# Side-chain requirements of a minibinder against an Abi family protein

The starting design was a helical minibinder of 89 residues, modelled against a largely helical surface of an Abi family protein from Alkalidesulfovibrio alkalitolerans.

Target sequence, possibly a single domain of the protein: MPSSLRPYSKPVLCCADLIAYLQRKGLAVDDTAFAAKIISTYSYYRIKGYALALRDCRDPVKPFFPGSRFEDIFELMAFDKALRLHALEAIMH

Starting design: PSEAEKLLAEARSLIKGGQIDALRKGFLSVAAEGLASADKKLKRLIRRLGKQKPDSPESIVQFFASLLKDMSEKEVKVFGEIHQSALNQ

Folding the sequences together gives this model.
């Protein structure tokens, strides 16, 4: 909304607040120290993109599918990296 | 030819044509569903593939073949539909 824009000084949610948000959506976060480290390392924006693949978009709340864990987001990122490395190897030759 | 064999042939063609992004979207969707499933065998396979490094230009075919080998005929058909949908975007 253009009329509601303000300077880029919006409060940034801390890692604990972001983890609590994910947990409210149904994500299991057994190791919160690990989750905080990954969020600060890769940025929330990047993690949010991969997390969407584990959320049920048919529901307006978009909860995580039952049994989803924070580790699963990281494993999906690792799978995508491996896939892209294999594709790069195929293309370069 | 089986549905898996058809998908592998299409994957080879897409790789040679530089159109891997559509196929990537399909496999990423399958990987996400596998990680969220109760199927421990599929989940373990996806984790193992995430650690696998390429050793040749053809290794991506073996990467995909490994994923497809453990899928049922019904799952392979669903995957082919996801792949085709990604191509049409």
């Amino acid at each position: 909304m253009p009329s509601s824009l303000r300077p880029y000084s919006k409060p940034v949610l801390c890692c604990a607040d972001l983890i609590a948000y994910l947990q409210r959506k149904g994500l299991a976060v057994d190791d919160t120290a690990f989750a905080a480290k990954i969020i600060s390392t890769y940025s929330y924006y990047r993690i949010k993109g991969y997390a969407l693949a584990l959320r049920d978009c048919r529901d307006p709340v978009k909860p995580f599918f039952p049994g989803s864990r924070f580790e699963d987001i990281f494993e999906l990122m690792a799978f995508d990296k491996a896939l892209r490395l294999h594709a790069l190897e195929a293309i370069m030759h | 030819p089986s549905e898996a064999e058809k998908l592998l042939a299409e994957a080879r063609s897409l790789i040679k044509g530089g159109q891997i992004d559509a196929l990537r979207k399909g496999f990423l969707s399958v990987a996400a569903e596998g990680l969220a499933s109760a199927d421990k065998k599929l989940k373990r396979l996806i984790r193992r593939l995430g650690k696998q490094k390429p050793d040749s230009p053809e290794s991506i075919v073996q990467f995909f073949a490994s994923l497809l080998k453990d899928m049922s005929e019904k799952e392979v058909k669903v995957f082919g539909e996801i792949h085709q949908s990604a191509l049409n975007q």

All structures and binding outcomes described here were computed, and none was measured.

Binder helix 2 laid Ile20, Leu28, Ala31 and Leu35 along the target's helical stretch from Asp72 to Ile91. Binder Ile46, Leu49 and Phe63, from helices 3 and 4, gathered around target Phe79, while the loop between those helices met target His86. Binder Arg24 and Lys43 formed salt bridges with target Asp80 and Asp72, respectively. Each variant was made by mutating the working design, the best binder predicted up to that point.

## S56R

S56R gave a poorer predicted binder than the starting design. Binder Ser56, in the loop, had only grazed target Glu89. Arginine might have paired with that carboxylate, but the variant could not be placed reliably, and the contacts left the decline unexplained.

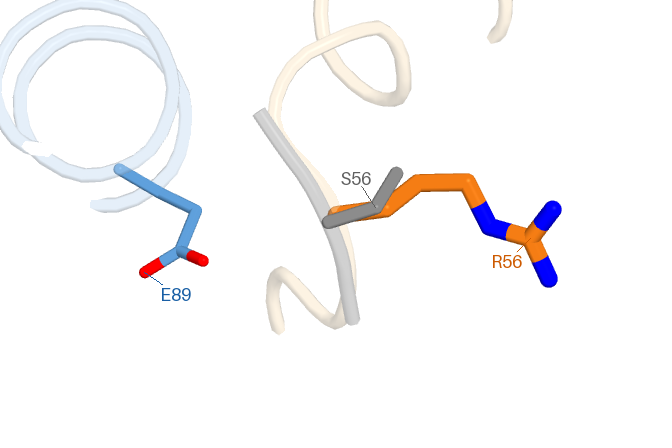
S56R beside target Glu89, with the old side chain in gray, the new one in orange and the target in blue. In every panel, a dashed line is a polar contact in that particular model; only those that persist from model to model count as bonds in the text.

## L28R+Q52M

With L28R+Q52M, predicted binding was much weaker. Binder Leu28 had rested against target Leu76 and Asp80, and binder Gln52 against target His86. No dependable arrangement emerged. Losing leucine's nonpolar packing may have outweighed any attraction between arginine and Asp80, although either mutation could have been responsible.

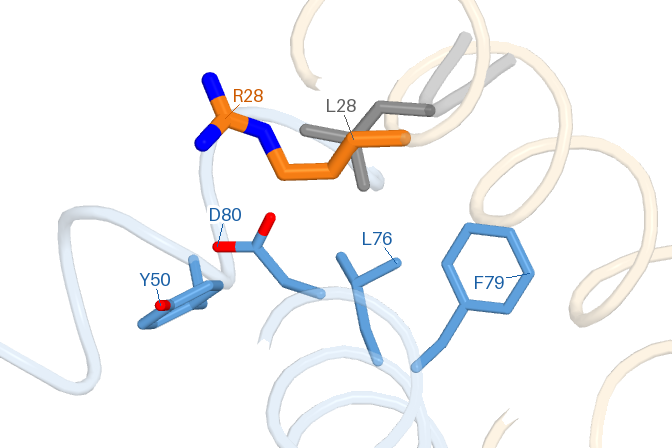
L28R among target Tyr50, Leu76, Phe79 and Asp80.

## F27Q+K53Q

F27Q+K53Q underperformed badly in silico. Binder Phe27 had made only glancing contact with target Phe79 and Leu83, as had binder Lys53 with target His86. The variant's placement was uncertain. Polar glutamine at position 27 possibly disturbed the edge of the hydrophobic patch.

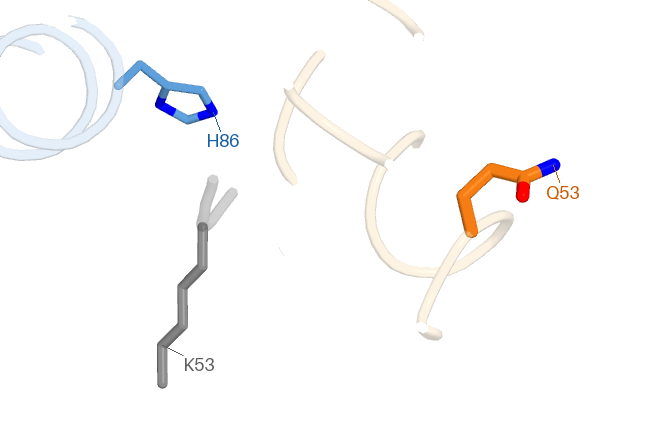
K53Q near target His86, with the variant superposed on the earlier design's pose.

## L28K+P54Q

The variant L28K+P54Q came out far behind in the prediction, without a well-defined binding mode. It replaced both the leucine against target Leu76 and the loop proline against target Leu85, His86 and Glu89. A positive charge at binder position 28 again accompanied a loss, though a more flexible loop could also have accounted for it.

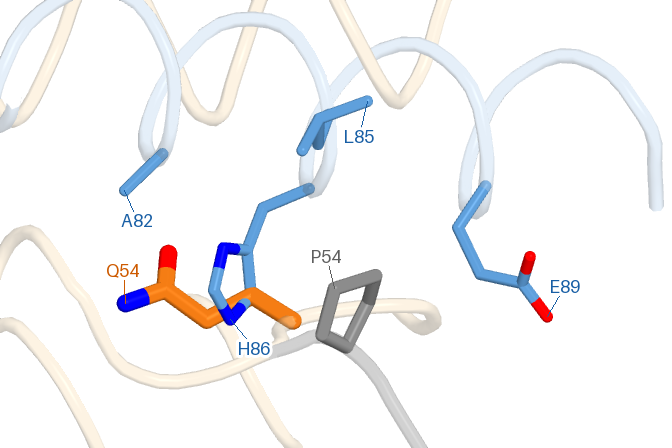
P54Q superposed on the earlier pose, with target Ala82, Leu85, His86 and Glu89.

## R47Q+F63Y

R47Q+F63Y was a much poorer predicted binder. Binder Arg47 had lain against target Glu75, and binder Phe63 among target Phe79, Ala82, Leu83 and His86. The new side chains could not be located with confidence. A tyrosine hydroxyl may be costly to bury in that mostly nonpolar site, and glutamine gave up a charge complementary to Glu75.

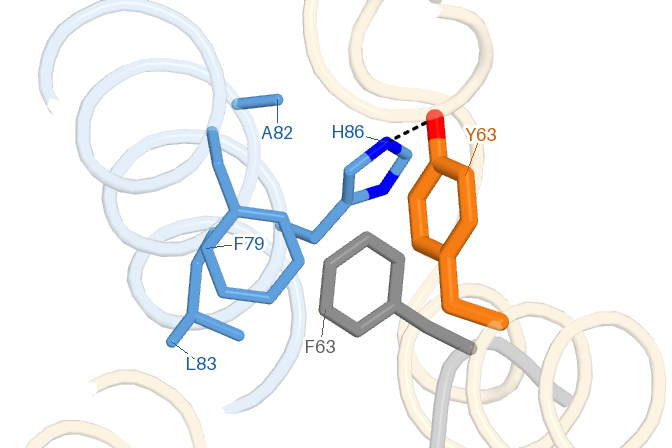
F63Y among target Phe79, Ala82, Leu83 and His86.

## I20E+R47S

Predicted binding weakened with I20E+R47S, and the binder's position was unresolved. Binder Ile20 had covered target Ala87 and Ile91, a nonpolar surface that would probably compensate a carboxylate poorly for lost water. Serine also removed the long, basic side chain beside target Glu75, so the cost could not be apportioned.

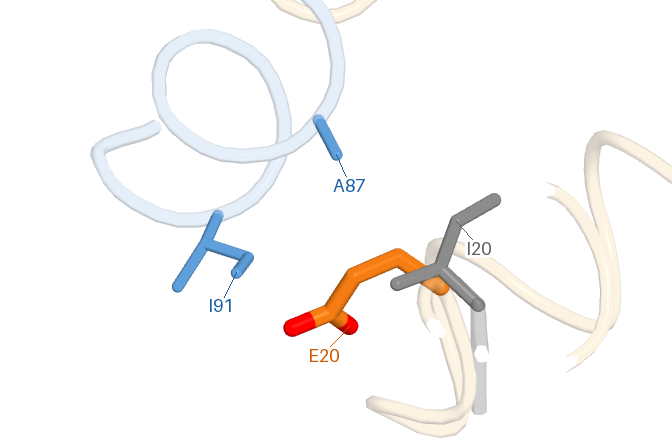
I20E facing target Ala87 and Ile91.

## S85A

S85A left predicted binding about unchanged. Neither serine nor alanine at this position in binder helix 5 touched the target consistently. Elsewhere, binder Phe27 settled against target Phe79 and Leu83, while binder Phe64 left Leu83. The starting sequence remained the working design.

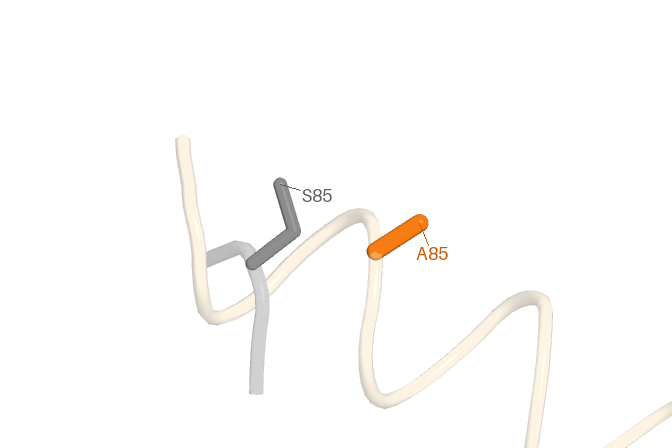
S85A, with no target residue near enough to be drawn.

## A31W+R47Y

A31W+R47Y fell far behind in the prediction and yielded no trustworthy complex. Binder Ala31 had sat directly against target Phe79, where tryptophan probably lacked room. Tyrosine also removed the positive charge next to target Glu75, so both mutations were plausible causes.

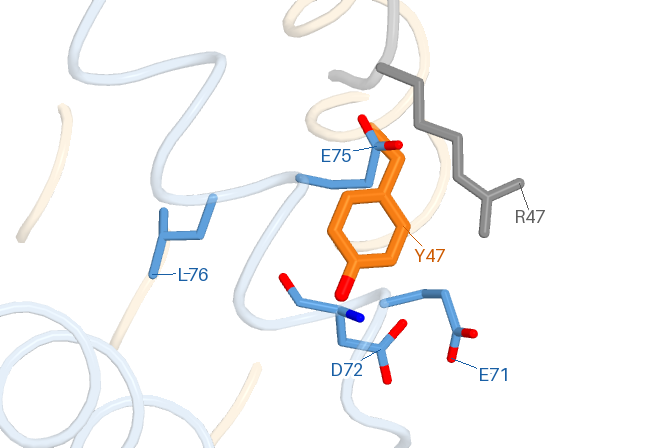
R47Y near target Glu71, Asp72, Glu75 and Leu76.

## E33Y

E33Y strongly outperformed the starting design in silico and became the working design. Binder Glu33, on helix 2, had made no lasting contact, whereas tyrosine lay against Phe65 in a target loop. Binder Ile15, Ile20 and Ala36 also gained contacts with target Ala90, Leu88 and Ser68, respectively. Pairing the aromatic rings plausibly anchored this end of helix 2 and helped seat the rest of the binder.

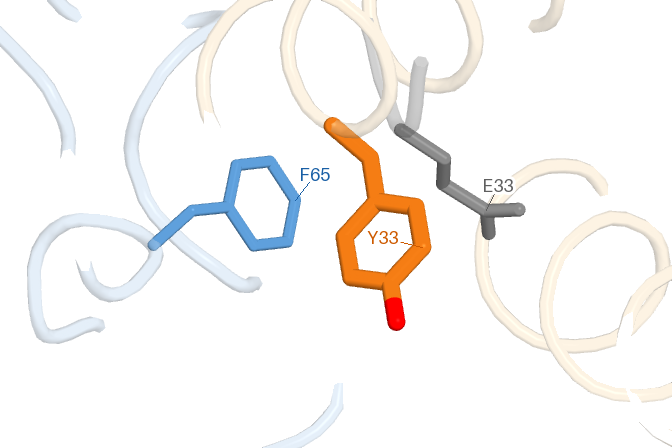
E33Y beside target Phe65.

## A32Y+I82D

Adding A32Y+I82D made predicted binding much weaker. In the working design, binder Ala32 fitted among target Leu54, Phe65 and Leu76, and binder Ile82 lay against target Arg58 and Phe65. The variant's geometry was unreliable. Tyrosine may have overfilled alanine's niche, while aspartate would offer little to the ring of Phe65.

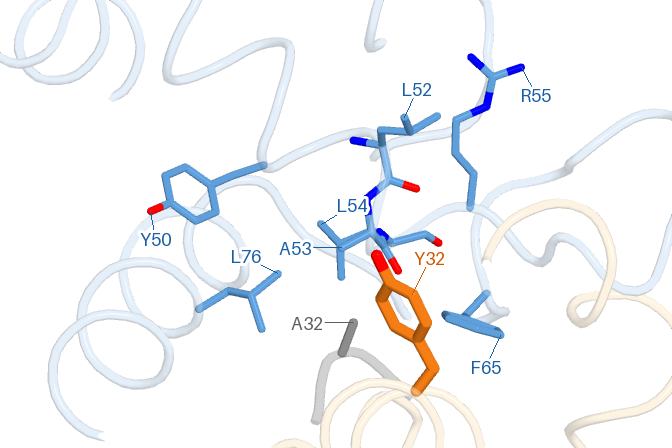
A32Y superposed on the earlier pose, with target residues including Ala53, Leu54, Phe65 and Leu76.

## Y33H+F63Q

Y33H+F63Q produced a far poorer predicted binder, with no clear orientation on the target. Binder Tyr33 and Phe63 had met target Phe65 and Phe79, respectively. Smaller, more polar side chains presumably weakened one or both of these aromatic contacts.

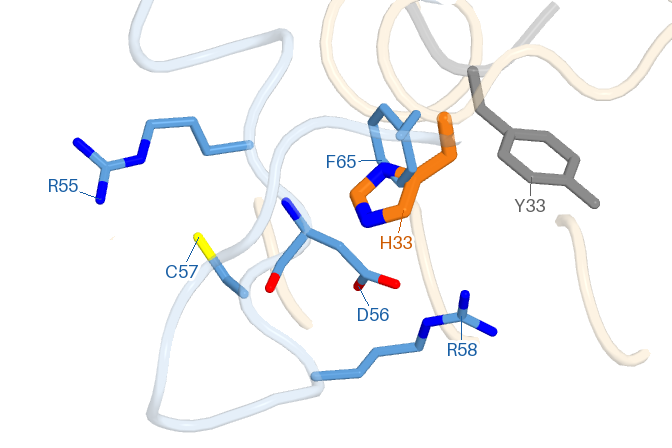
Y33H superposed on the earlier pose, with target Arg55, Asp56, Cys57, Arg58 and Phe65.

## P57R+I60T

P57R+I60T underperformed in silico by a wide margin. Binder Pro57 had touched target His93, but arginine found no regular partner. Binder Ile60 had covered target Leu83, His86 and Ala87, whereas threonine hydrogen-bonded to His86 and lay against target Glu89 and Ala90. Despite some new contacts elsewhere, binder Ile15 left Ala90, and binder Ile20 left target Leu88 and Ile91. The hydrogen bond apparently did not repay the lost nonpolar packing.

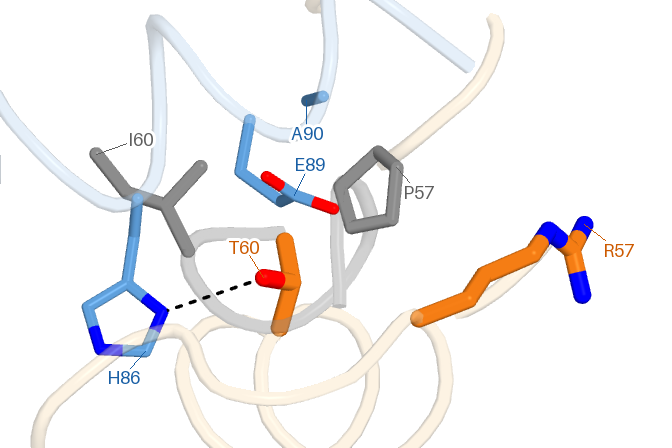
P57R+I60T with target His86, Glu89 and Ala90, the old binder superposed on the new pose.

## Q52F

With Q52F alone, predicted binding was far weaker. Binder Gln52 had formed a backbone hydrogen bond to target His86, while phenylalanine made no persistent contact. The loop's contacts shifted: binder Lys53 and Pro57 gained target His86 and Ala90, respectively, but binder Pro54 lost target Leu85 and Glu89. A nonpolar residue here may have unsettled the loop, which would also fit the earlier variant containing Q52M.

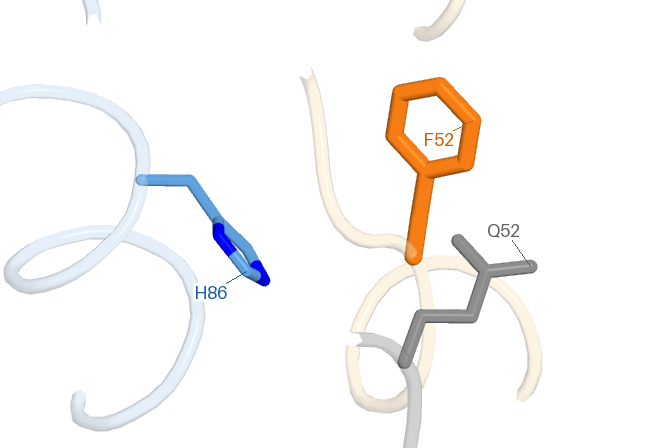
Q52F near target His86.

## I15A

I15A came out far behind in the prediction. Binder Ile15, on helix 1, had reached target Ala90, and alanine no longer did. That contact alone hardly explained so large a loss; isoleucine may also have supported the binder's own fold.

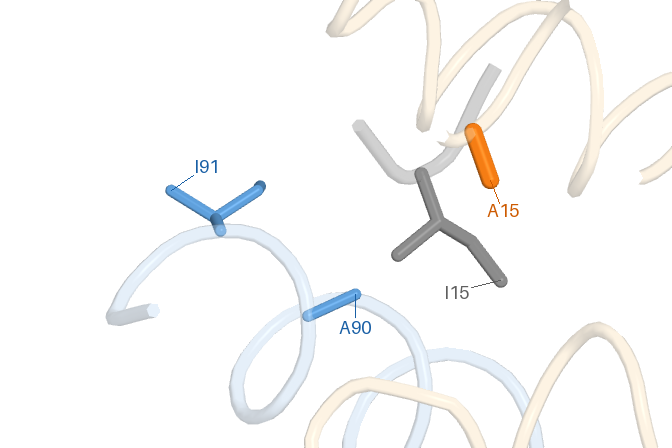
I15A near target Ala90 and Ile91.

## S56H+E81Y

The variant S56H+E81Y was a much poorer predicted binder and could not be positioned with certainty. Binder Ser56 had merely brushed target Glu89, whereas binder Glu81 had formed a salt bridge with target Arg58. Losing that pair was a plausible cause, although replacing Ser56 alone had also been unfavorable.

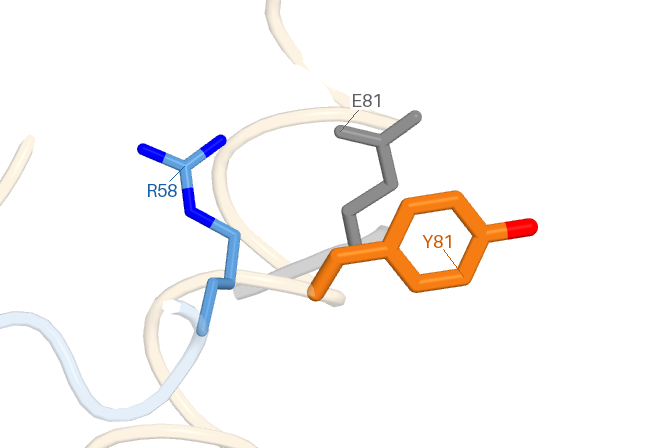
E81Y superposed on the earlier pose, beside target Arg58.

## A36K

A36K markedly underperformed in silico. Binder Ala36 had rested on target Ser68. Lysine instead reached target Leu54 and Phe65 and hydrogen-bonded to the backbone of target Ala53. Binder Ala32 and Tyr33 lost their respective contacts with Leu54 and Phe65, suggesting that the long side chain displaced more useful neighbors.

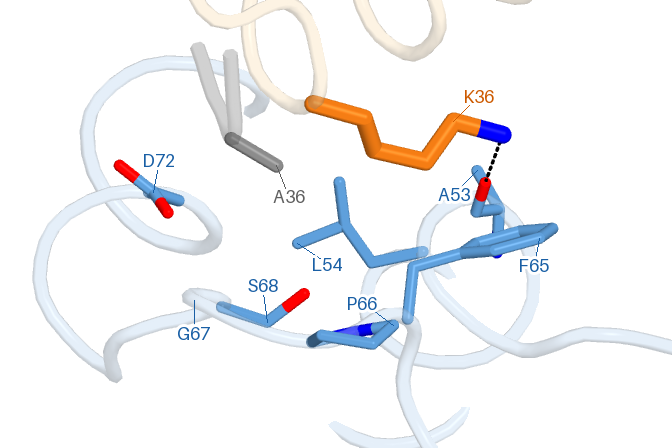
A36K among target residues including Ala53, Leu54, Phe65 and Ser68.

## G50S+S85A

G50S+S85A came out ahead in the prediction, and both mutations were kept. Binder Gly50 had only skimmed target Ala78 and Ala82, whereas serine sat against Ala78 and hydrogen-bonded to the backbone of target Phe79. At binder position 85, alanine kept serine's packing against target Cys57 and Arg58 but lost its hydrogen bonds to their backbone. Binder Phe63 regained target Ala82, while binder Ile15 left target Ala90. The new hydrogen bond may have helped, but neither mutation could be credited separately: S85A had been neutral in a design where that position did not engage the target.

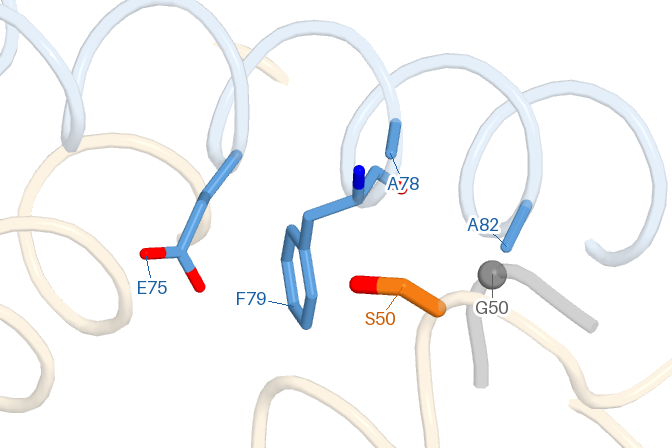
G50S among target Glu75, Ala78, Phe79 and Ala82.

## The final design, E33Y+G50S+S85A

The best design overall carried E33Y+G50S+S85A. It was a far better predicted binder than the starting design, and its interface was modelled with confidence.

Final sequence: PSEAEKLLAEARSLIKGGQIDALRKGFLSVAAYGLASADKKLKRLIRRLSKQKPDSPESIVQFFASLLKDMSEKEVKVFGEIHQAALNQ

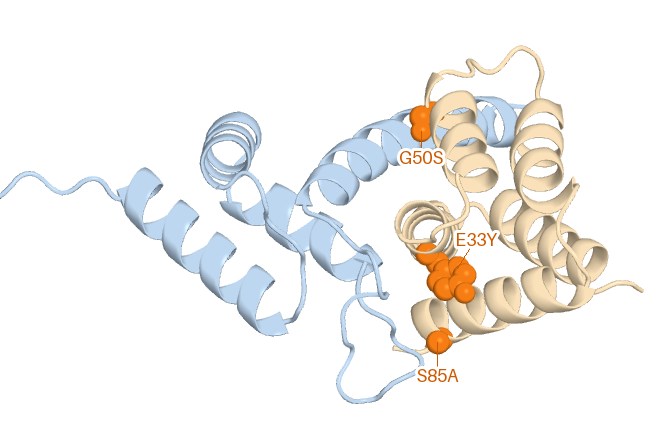
The final complex, with the target in pale blue, the binder in pale orange and the mutated side chains as orange spheres.

The predictions favored a nonpolar face along the target helix: binder Leu28 and Leu35 on target Leu76, binder Ile46, Leu49 and Phe63 around target Phe79, and binder Ile20 on target Ile91. The clearest gain came from an aromatic ring at binder position 33 against target Phe65. Small side chains appeared to suit binder positions 31, 32, 36 and 50. Around this core, binder Arg24, Arg47 and Glu81 paired with target Asp80, Glu75 and Arg58, respectively, and the loop bearing binder Gln52 and Pro54 met target His86.

The predictions disfavored shortening binder Ile15, lengthening binder Ala36, and placing larger side chains at binder loop positions 52 and 56. On the less certain evidence of paired mutations, they also disfavored bulk at binder positions 31 and 32, loss of the complementary charges, and polar or charged replacements within the nonpolar face.